User: What is the target, and where does the binder sit on it?

Expert: The target is a response regulator from Microvirga, possibly a single domain of the protein. The site combines a helical surface, carrying both nonpolar and acidic side chains, with neighbouring loops.

User: Here is the target sequence: MGLRQFPPKSLRQRVLVVEDELIIGAIAAEALMDAGYEVFTAASAEEAEILLRDVSVDVLFTDIDLGGEDGFELAQAALSLQPLLSVVFTSGRSRICHGLCESVGVSFLAKPYRLTELLETVERAVKATSTQ

And here is the starting design, a 69-residue minibinder: PSKEERREEIAEWMFIKQELLEYIIKAEMKIAEEEEGSEENKKNIEKLGRLMHLYMLVIEYLEVAIAAQ

Computed backbone of the complex, before any changes:
Amino acid sequence: MGLRQFPPKSLRQRVLVVEDELIIGAIAAEALMDAGYEVFTAASAEEAEILLRDVSVDVLFTDIDLGGEDGFELAQAALSLQPLLSVVFTSGRSRICHGLCESVGVSFLAKPYRLTELLETVERAVKATSTQ
Amino acid sequence: PSKEERREEIAEWMFIKQELLEYIIKAEMKIAEEEEGSEENKKNIEKLGRLMHLYMLVIEYLEVAIAAQ
């Protein structure tokens, strides 16, 4: 019985990172890619919604405050398009979720966050998507 | 934005800078342990280049932001 020399990567878990600050989004994407995720990035809610119509994702990782856009509204739209995805919000402020706080598959990551905390939170979110 | 909000933003960026630096150091150590010229080695060197570029951008942003404070 031979062991595989390469891990099977044909079905990577997919993360959409929505962040209006391109440097912050790029850093998060690098850490997630290094951890083995397939990562898509968007700089706005509109861009994210376009991607979500074309690409299936397991986790939506979004700032609540997207440069004046509302990350909760994006999450609601994303769940309408892909009901089984999990959402990770990042925030430096209140967790006013407008009904999302107690939803299965919704997590919060407080700013400032360590990259290890980002990875741990996304890992839990991916597992939540799998058990839905 | 208020002066307190600007100070909080600078502190957040300084935190990001430190996290990125630690990540870069780990990447350098991993590259040093890899077989030179392997596919993994080449991939990790390219990744390090991207991380170093991001680190320089963070530093430049912080220098401008602090000087304007």

How do they meet?

Expert: All structures and binding outcomes here are computed, not measured. The target presents I23, I24, A26, I27, E30, A31, D34 and L115 on helices, and E21, K111, P112, Y113 and R114 on loops. The binder's first helix contacts it through W13, F15, I16, E19, L20 and Y23, and its second through K47, R50, L51, L54 and L57.

User: Each step mutates the working design, the best binder so far. What does E5->N + F15->Y + E19->L + L57->M do?

Expert: It comes out far behind in the prediction, with no reliable binding pose. In the starting design, E5 grazes target R93, F15 rests on target P112, Y113 and R114, and L57 meets target I23. Binder E19 lies against target R114 and hydrogen-bonds to the target's L115 backbone. Leucine's side chain cannot make that bond, which may matter, but no single mutation can be blamed.

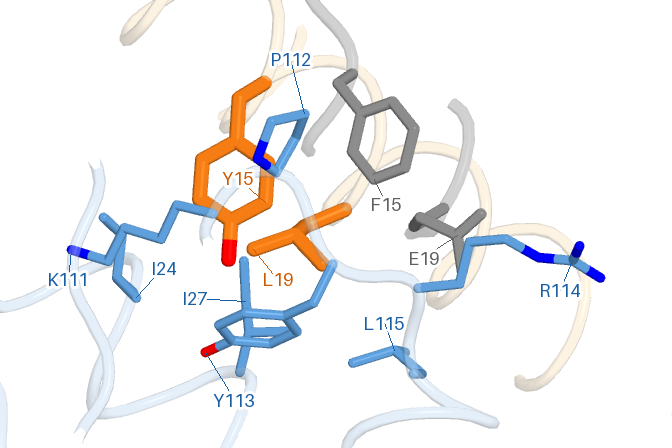
F15->Y and E19->L near target P112, Y113, R114 and L115, with old side chains gray, new ones orange and target residues blue. In every panel, a dashed line is a polar contact in that particular model; some don't hold up in repeat predictions, and the text doesn't count them.

User: What about E12->V, in the first helix?

Expert: This comes out ahead in the prediction and is carried forward. The glutamate has no lasting contact, whereas valine packs against target P112. A small nonpolar side chain plausibly suits the proline ring better than a carboxylate does. Binder Y23 also gains a hydrogen bond to the backbone of target E30.

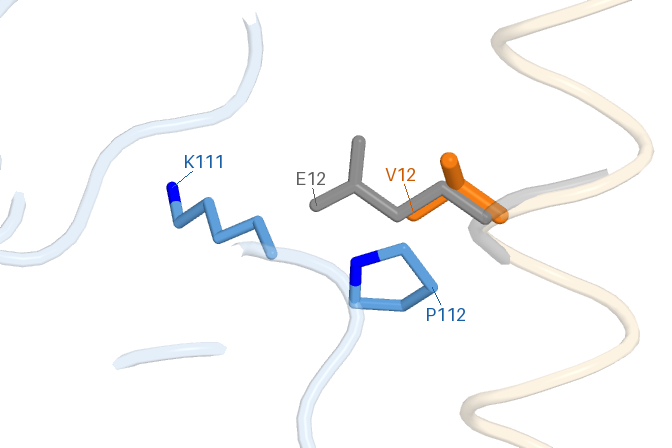
E12->V beside target K111 and P112.

User: And Y23->W, further along that helix?

Expert: The prediction puts it ahead, so it joins the working design. Tyrosine touches target A31, D34 and L115 and hydrogen-bonds to D34 and the E30 backbone. Tryptophan gives up those bonds but packs against all of these residues, suggesting that a broad ring is worth more here than the hydroxyl. Elsewhere, binder E19 now packs against target L115, while binder L51 loses touch with target E30.

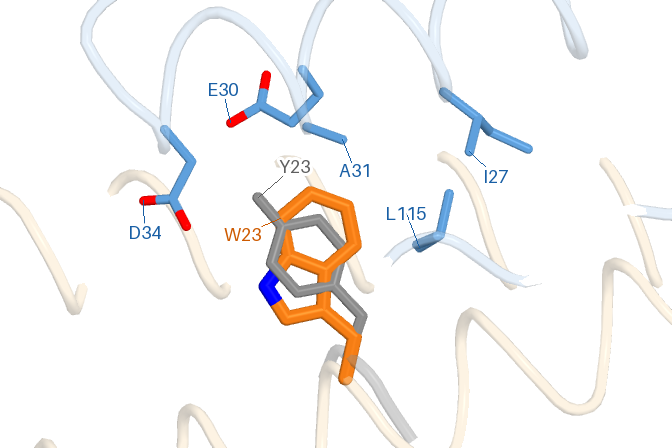
Y23->W among target I27, E30, A31, D34 and L115.

User: How does I16->L + L20->K + L54->R + L57->I fare?

Expert: It falls far behind, and the model cannot place it with confidence. The original residues cover the target's nonpolar patch: I16 on I24, L20 on I27, L54 on A26 and I27, and L57 on I23. Putting charged lysine and arginine against that surface is a likely cost, though neither is tested alone.

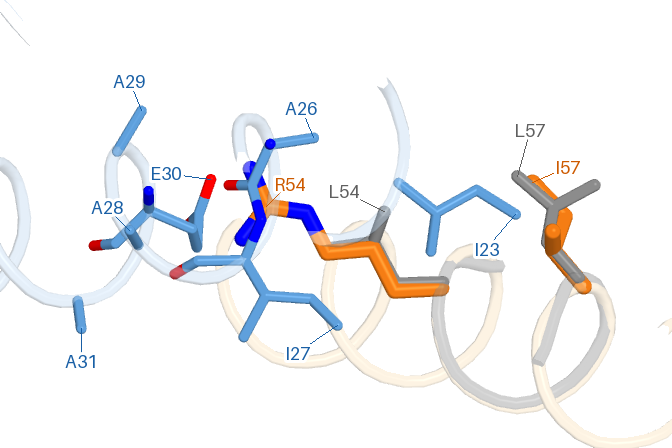
L54->R and L57->I laid onto the earlier design's pose, near target I23, A26, I27 and E30.

User: What happens with E8->R?

Expert: It lands far behind in the prediction, without a trustworthy pose. E8, in the binder's first helix, has no steady hold on the target. The mutation reverses its charge, but the contacts do not explain the result.

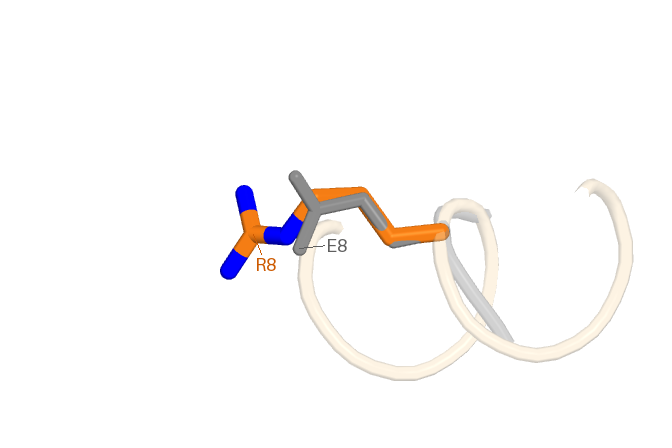
E8->R laid onto the earlier design's pose, with no target residue close enough to draw.

User: And F15->I + L20->M + E22->D + K47->L?

Expert: That set also comes out far behind. I15 keeps target R114 but loses P112 and Y113, while M20 still meets target I27. The shorter D22 loses the salt bridge E22 makes with target R114. L47 cannot replace lysine's salt bridge to target D34 and only brushes E30. Binder W13 and I16 also lose contact with target E21 and I24, respectively. Both packing and charge pairing suffer, so the cost may be shared.

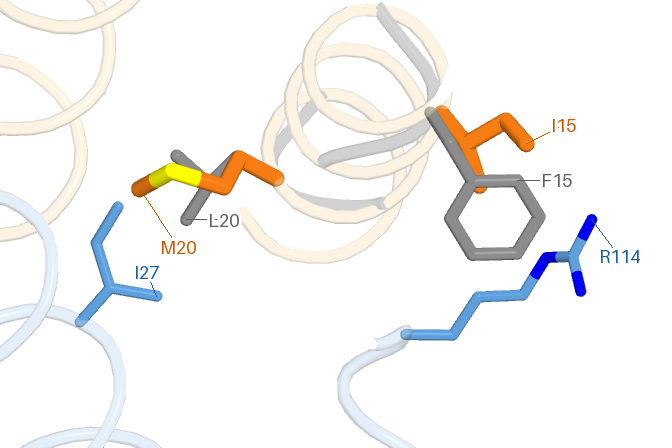
F15->I and L20->M with target I27 and R114, the old binder laid onto the new pose.

User: What does F15->L do by itself?

Expert: The prediction places it far behind. Phenylalanine spans target P112, Y113 and R114, while leucine reaches only P112. In this design, leucine seems to be a poor fit for the loop despite being nonpolar.

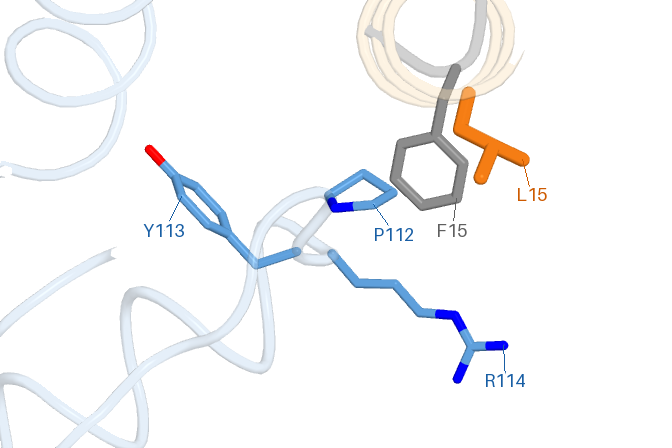
F15->L beside target P112, Y113 and R114.

User: What about W13->Y + F15->V + E19->D + M52->K?

Expert: This combination comes out ahead and becomes the working design. Y13 keeps tryptophan's packing on target I23 and I24, and hydrogen-bonds to target E21 where tryptophan simply rests against it. V15 touches target P112 and R114 but not Y113, so an aromatic ring is not essential there. D19 preserves glutamate's salt bridge to target R114 and hydrogen bond to the L115 backbone. Position 52, in the second helix, makes no steady contact before or after.

Binder V12 additionally reaches target I24 and K111, although binder E9 now sits near the like-charged target E21. This step alone cannot apportion the gain.

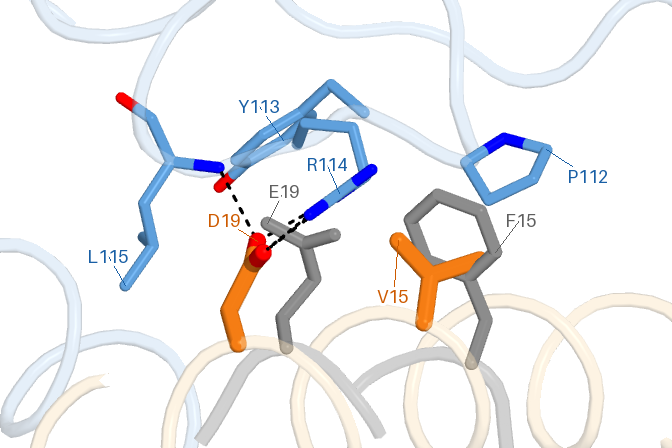
E19->D and F15->V against target P112, Y113, R114 and L115.

User: How about L57->A, in the second helix?

Expert: It comes out about level in the prediction, and the working design keeps leucine. Alanine still touches target I23, so leucine's extra bulk appears to add little.

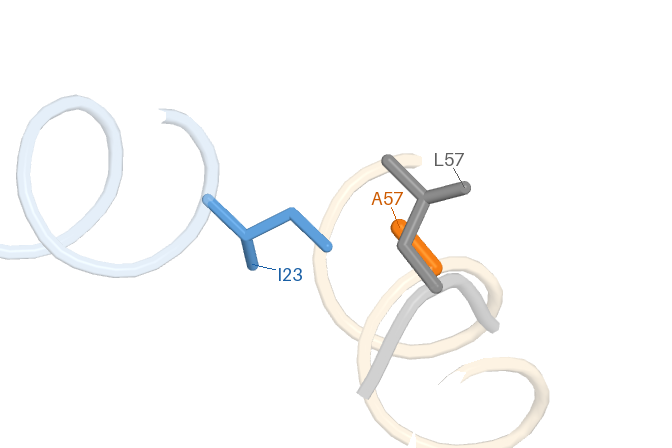
L57->A next to target I23.

User: What if position 19 goes back, with D19->E?

Expert: The reversal comes out behind. Glutamate makes the same salt bridge to target R114 and the same hydrogen bond to the L115 backbone, but binder V15 loses its contact with R114. Aspartate is therefore favored in this setting, perhaps because its shorter reach lets the helix settle better against the loop.

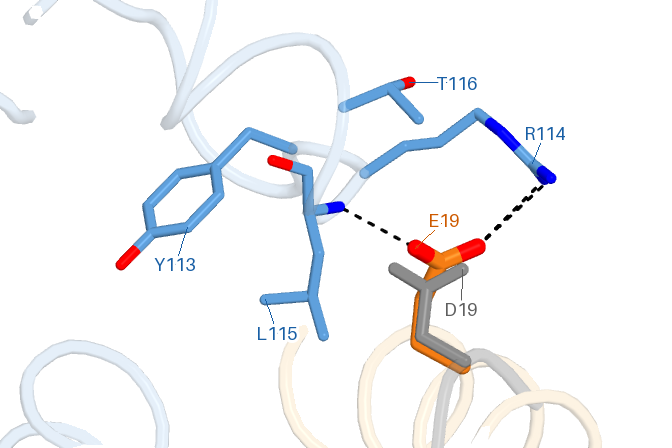
D19->E near target Y113, R114, L115 and T116.

User: What does E8->M + D19->S + K47->I + L57->V give?

Expert: It ends up behind in the prediction. M8 gains packing on target K111 and P112, and V57 still meets target I23. Binder V15 and I16 reach target Y113, and I16 also reaches L115, while binder L54 loses target A26. S19 keeps the hydrogen bond to the target's L115 backbone, but its salt bridge to R114 is gone, as is the one from position 47 to target D34. The added packing may not make up for those charge pairs.

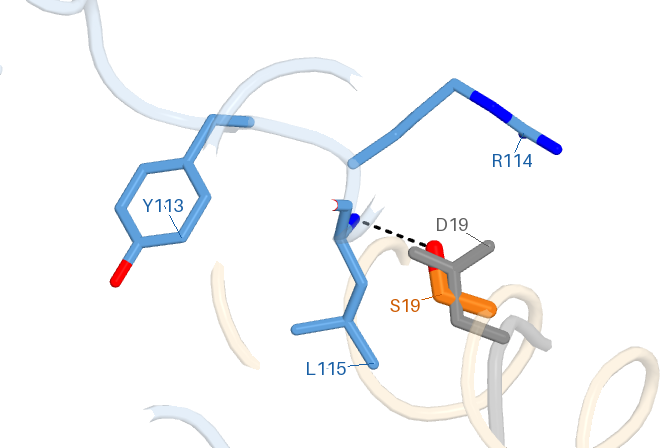
D19->S beside target Y113, R114 and L115.

User: And E8->R on the current working design?

Expert: This time the prediction is essentially unchanged, and E8 stays. Where glutamate has no steady contact, arginine sits near target R93, another positive charge, and gains no favorable partner. The contrast with its earlier result shows that a mutation's predicted effect can depend on the surrounding sequence.

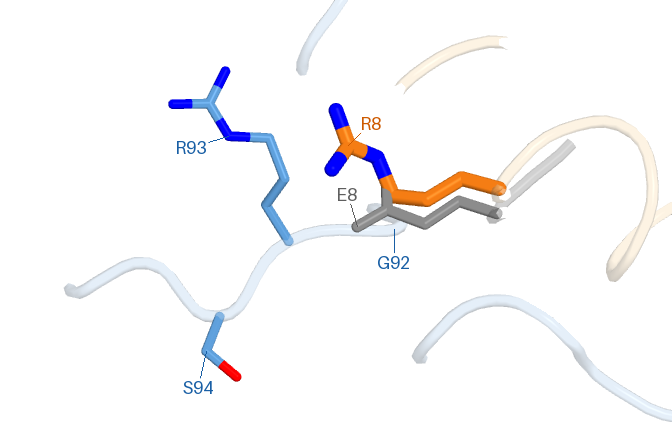
E8->R near target G92, R93 and S94.

User: What about P1->M, in the loop at the binder's tip?

Expert: It comes out roughly even and is not adopted. Neither proline nor methionine holds on to the target. Binder L51 regains contact with target E30, with no evident benefit.

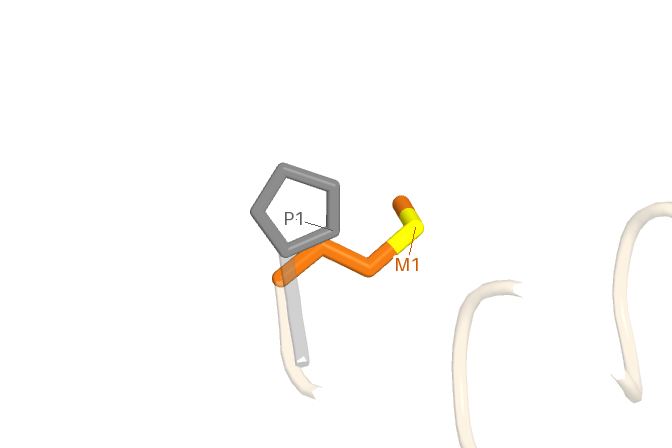
P1->M, with no target residue close enough to draw.

User: How does V12->W fare?

Expert: The prediction has it behind. Tryptophan keeps valine's contacts with target I24, K111 and P112 and adds Y113, yet binder V15 loses target R114, as it does with D19->E. The large ring may shift the helix against the loop, so touching more of the target need not help.

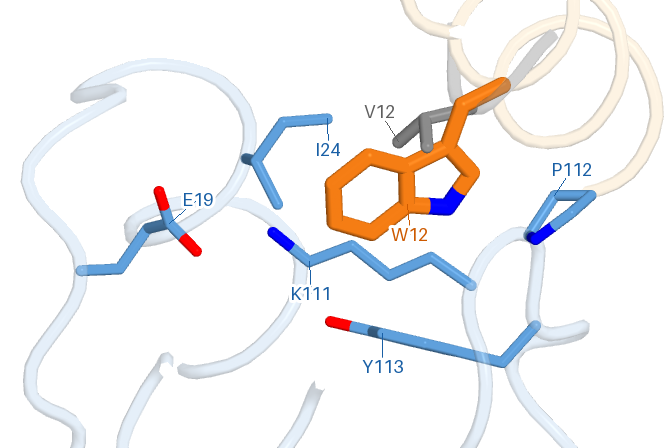
V12->W among target I24, K111, P112 and Y113.

User: And E8->Y + A11->V + V12->W + R50->N?

Expert: It comes out far behind, with no dependable pose. In the working design, E8 has no steady partner, A11 skims target P112, V12 fits against target I24, K111 and P112, and R50 forms a salt bridge with target E30. Tryptophan at 12 is already unfavorable alone, and further bulk nearby or the loss of arginine's charge could deepen the loss.

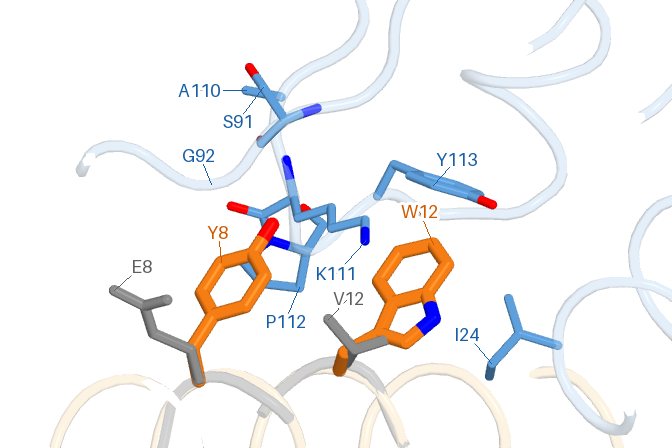
V12->W and E8->Y laid onto the earlier design's pose, near target I24, K111, P112 and Y113.

User: What of Y13->Q + V15->E + I16->L + L54->N?

Expert: This too trails far behind in the prediction, and its placement is uncertain. Beforehand, Y13 engages target E21, I23 and I24, V15 lies on target P112 and R114, I16 covers target I24 and I27, and L54 covers target A26 and I27. Apart from I16->L, the mutations put polar groups where there is nonpolar packing, which probably weakens it, though their effects cannot be separated.

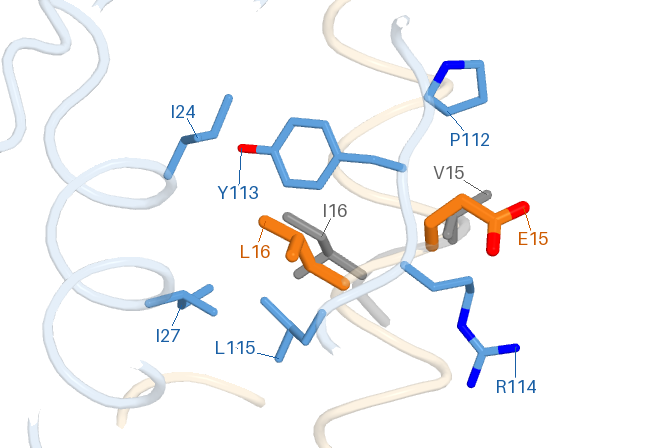
I16->L and V15->E near target I24, I27, P112, Y113 and R114.

User: What does L54->P do?

Expert: It comes out far behind, with no convincing pose. Leucine packs against target A26 and I27 from within the second helix. Proline lacks both leucine's reach and the backbone NH that a helix uses for hydrogen bonding, so it may damage the packing and the helix together.

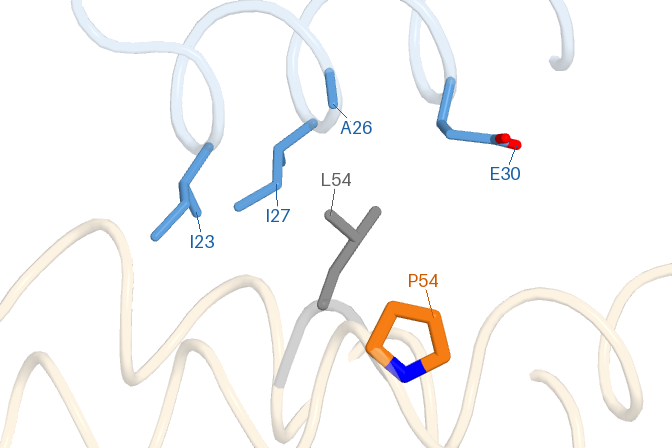
L54->P laid onto the earlier design's pose, near target I23, A26, I27 and E30.

User: Which design is best overall?

Expert: The one carrying E12->V + W13->Y + F15->V + E19->D + Y23->W + M52->K. It comes out far ahead of the start in the prediction, with a confidently modelled interface.

Its sequence is: PSKEERREEIAVYMVIKQDLLEWIIKAEMKIAEEEEGSEENKKNIEKLGRLKHLYMLVIEYLEVAIAAQ

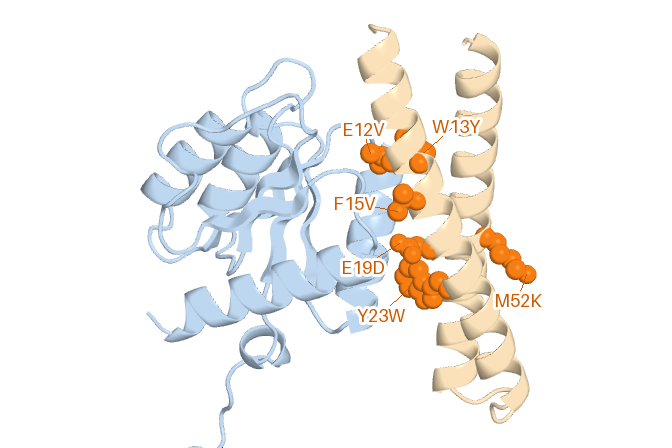
The whole final complex, with the target pale blue, the binder pale orange and side chains that differ from the start as orange spheres.

User: So what does this target want from a binder?

Expert: The predictions favor a nonpolar centre with matched charges around it. Binder I16, L20 and L54 cover target I24, A26 and I27, while position 57 can be as small as alanine beside target I23. A broad tryptophan at 23 suits the surface around target A31 and L115. At target P112, compact valine at 12 does better than glutamate or tryptophan. Y13, bonding to target E21, and V15, on the loop, belong to the best combination, though neither is tested alone.

Around that centre, the predictions favor a short acid at 19 for target R114 and the L115 backbone. The best design also pairs binder E22 with target R114, K47 with target D34 and R50 with target E30, and every combination that removes one of these pairs falls behind. The predictions argue against charged or polar groups on the nonpolar centre, proline at 54, a bulky ring at 12 and, at least in the earlier design, leucine at 15.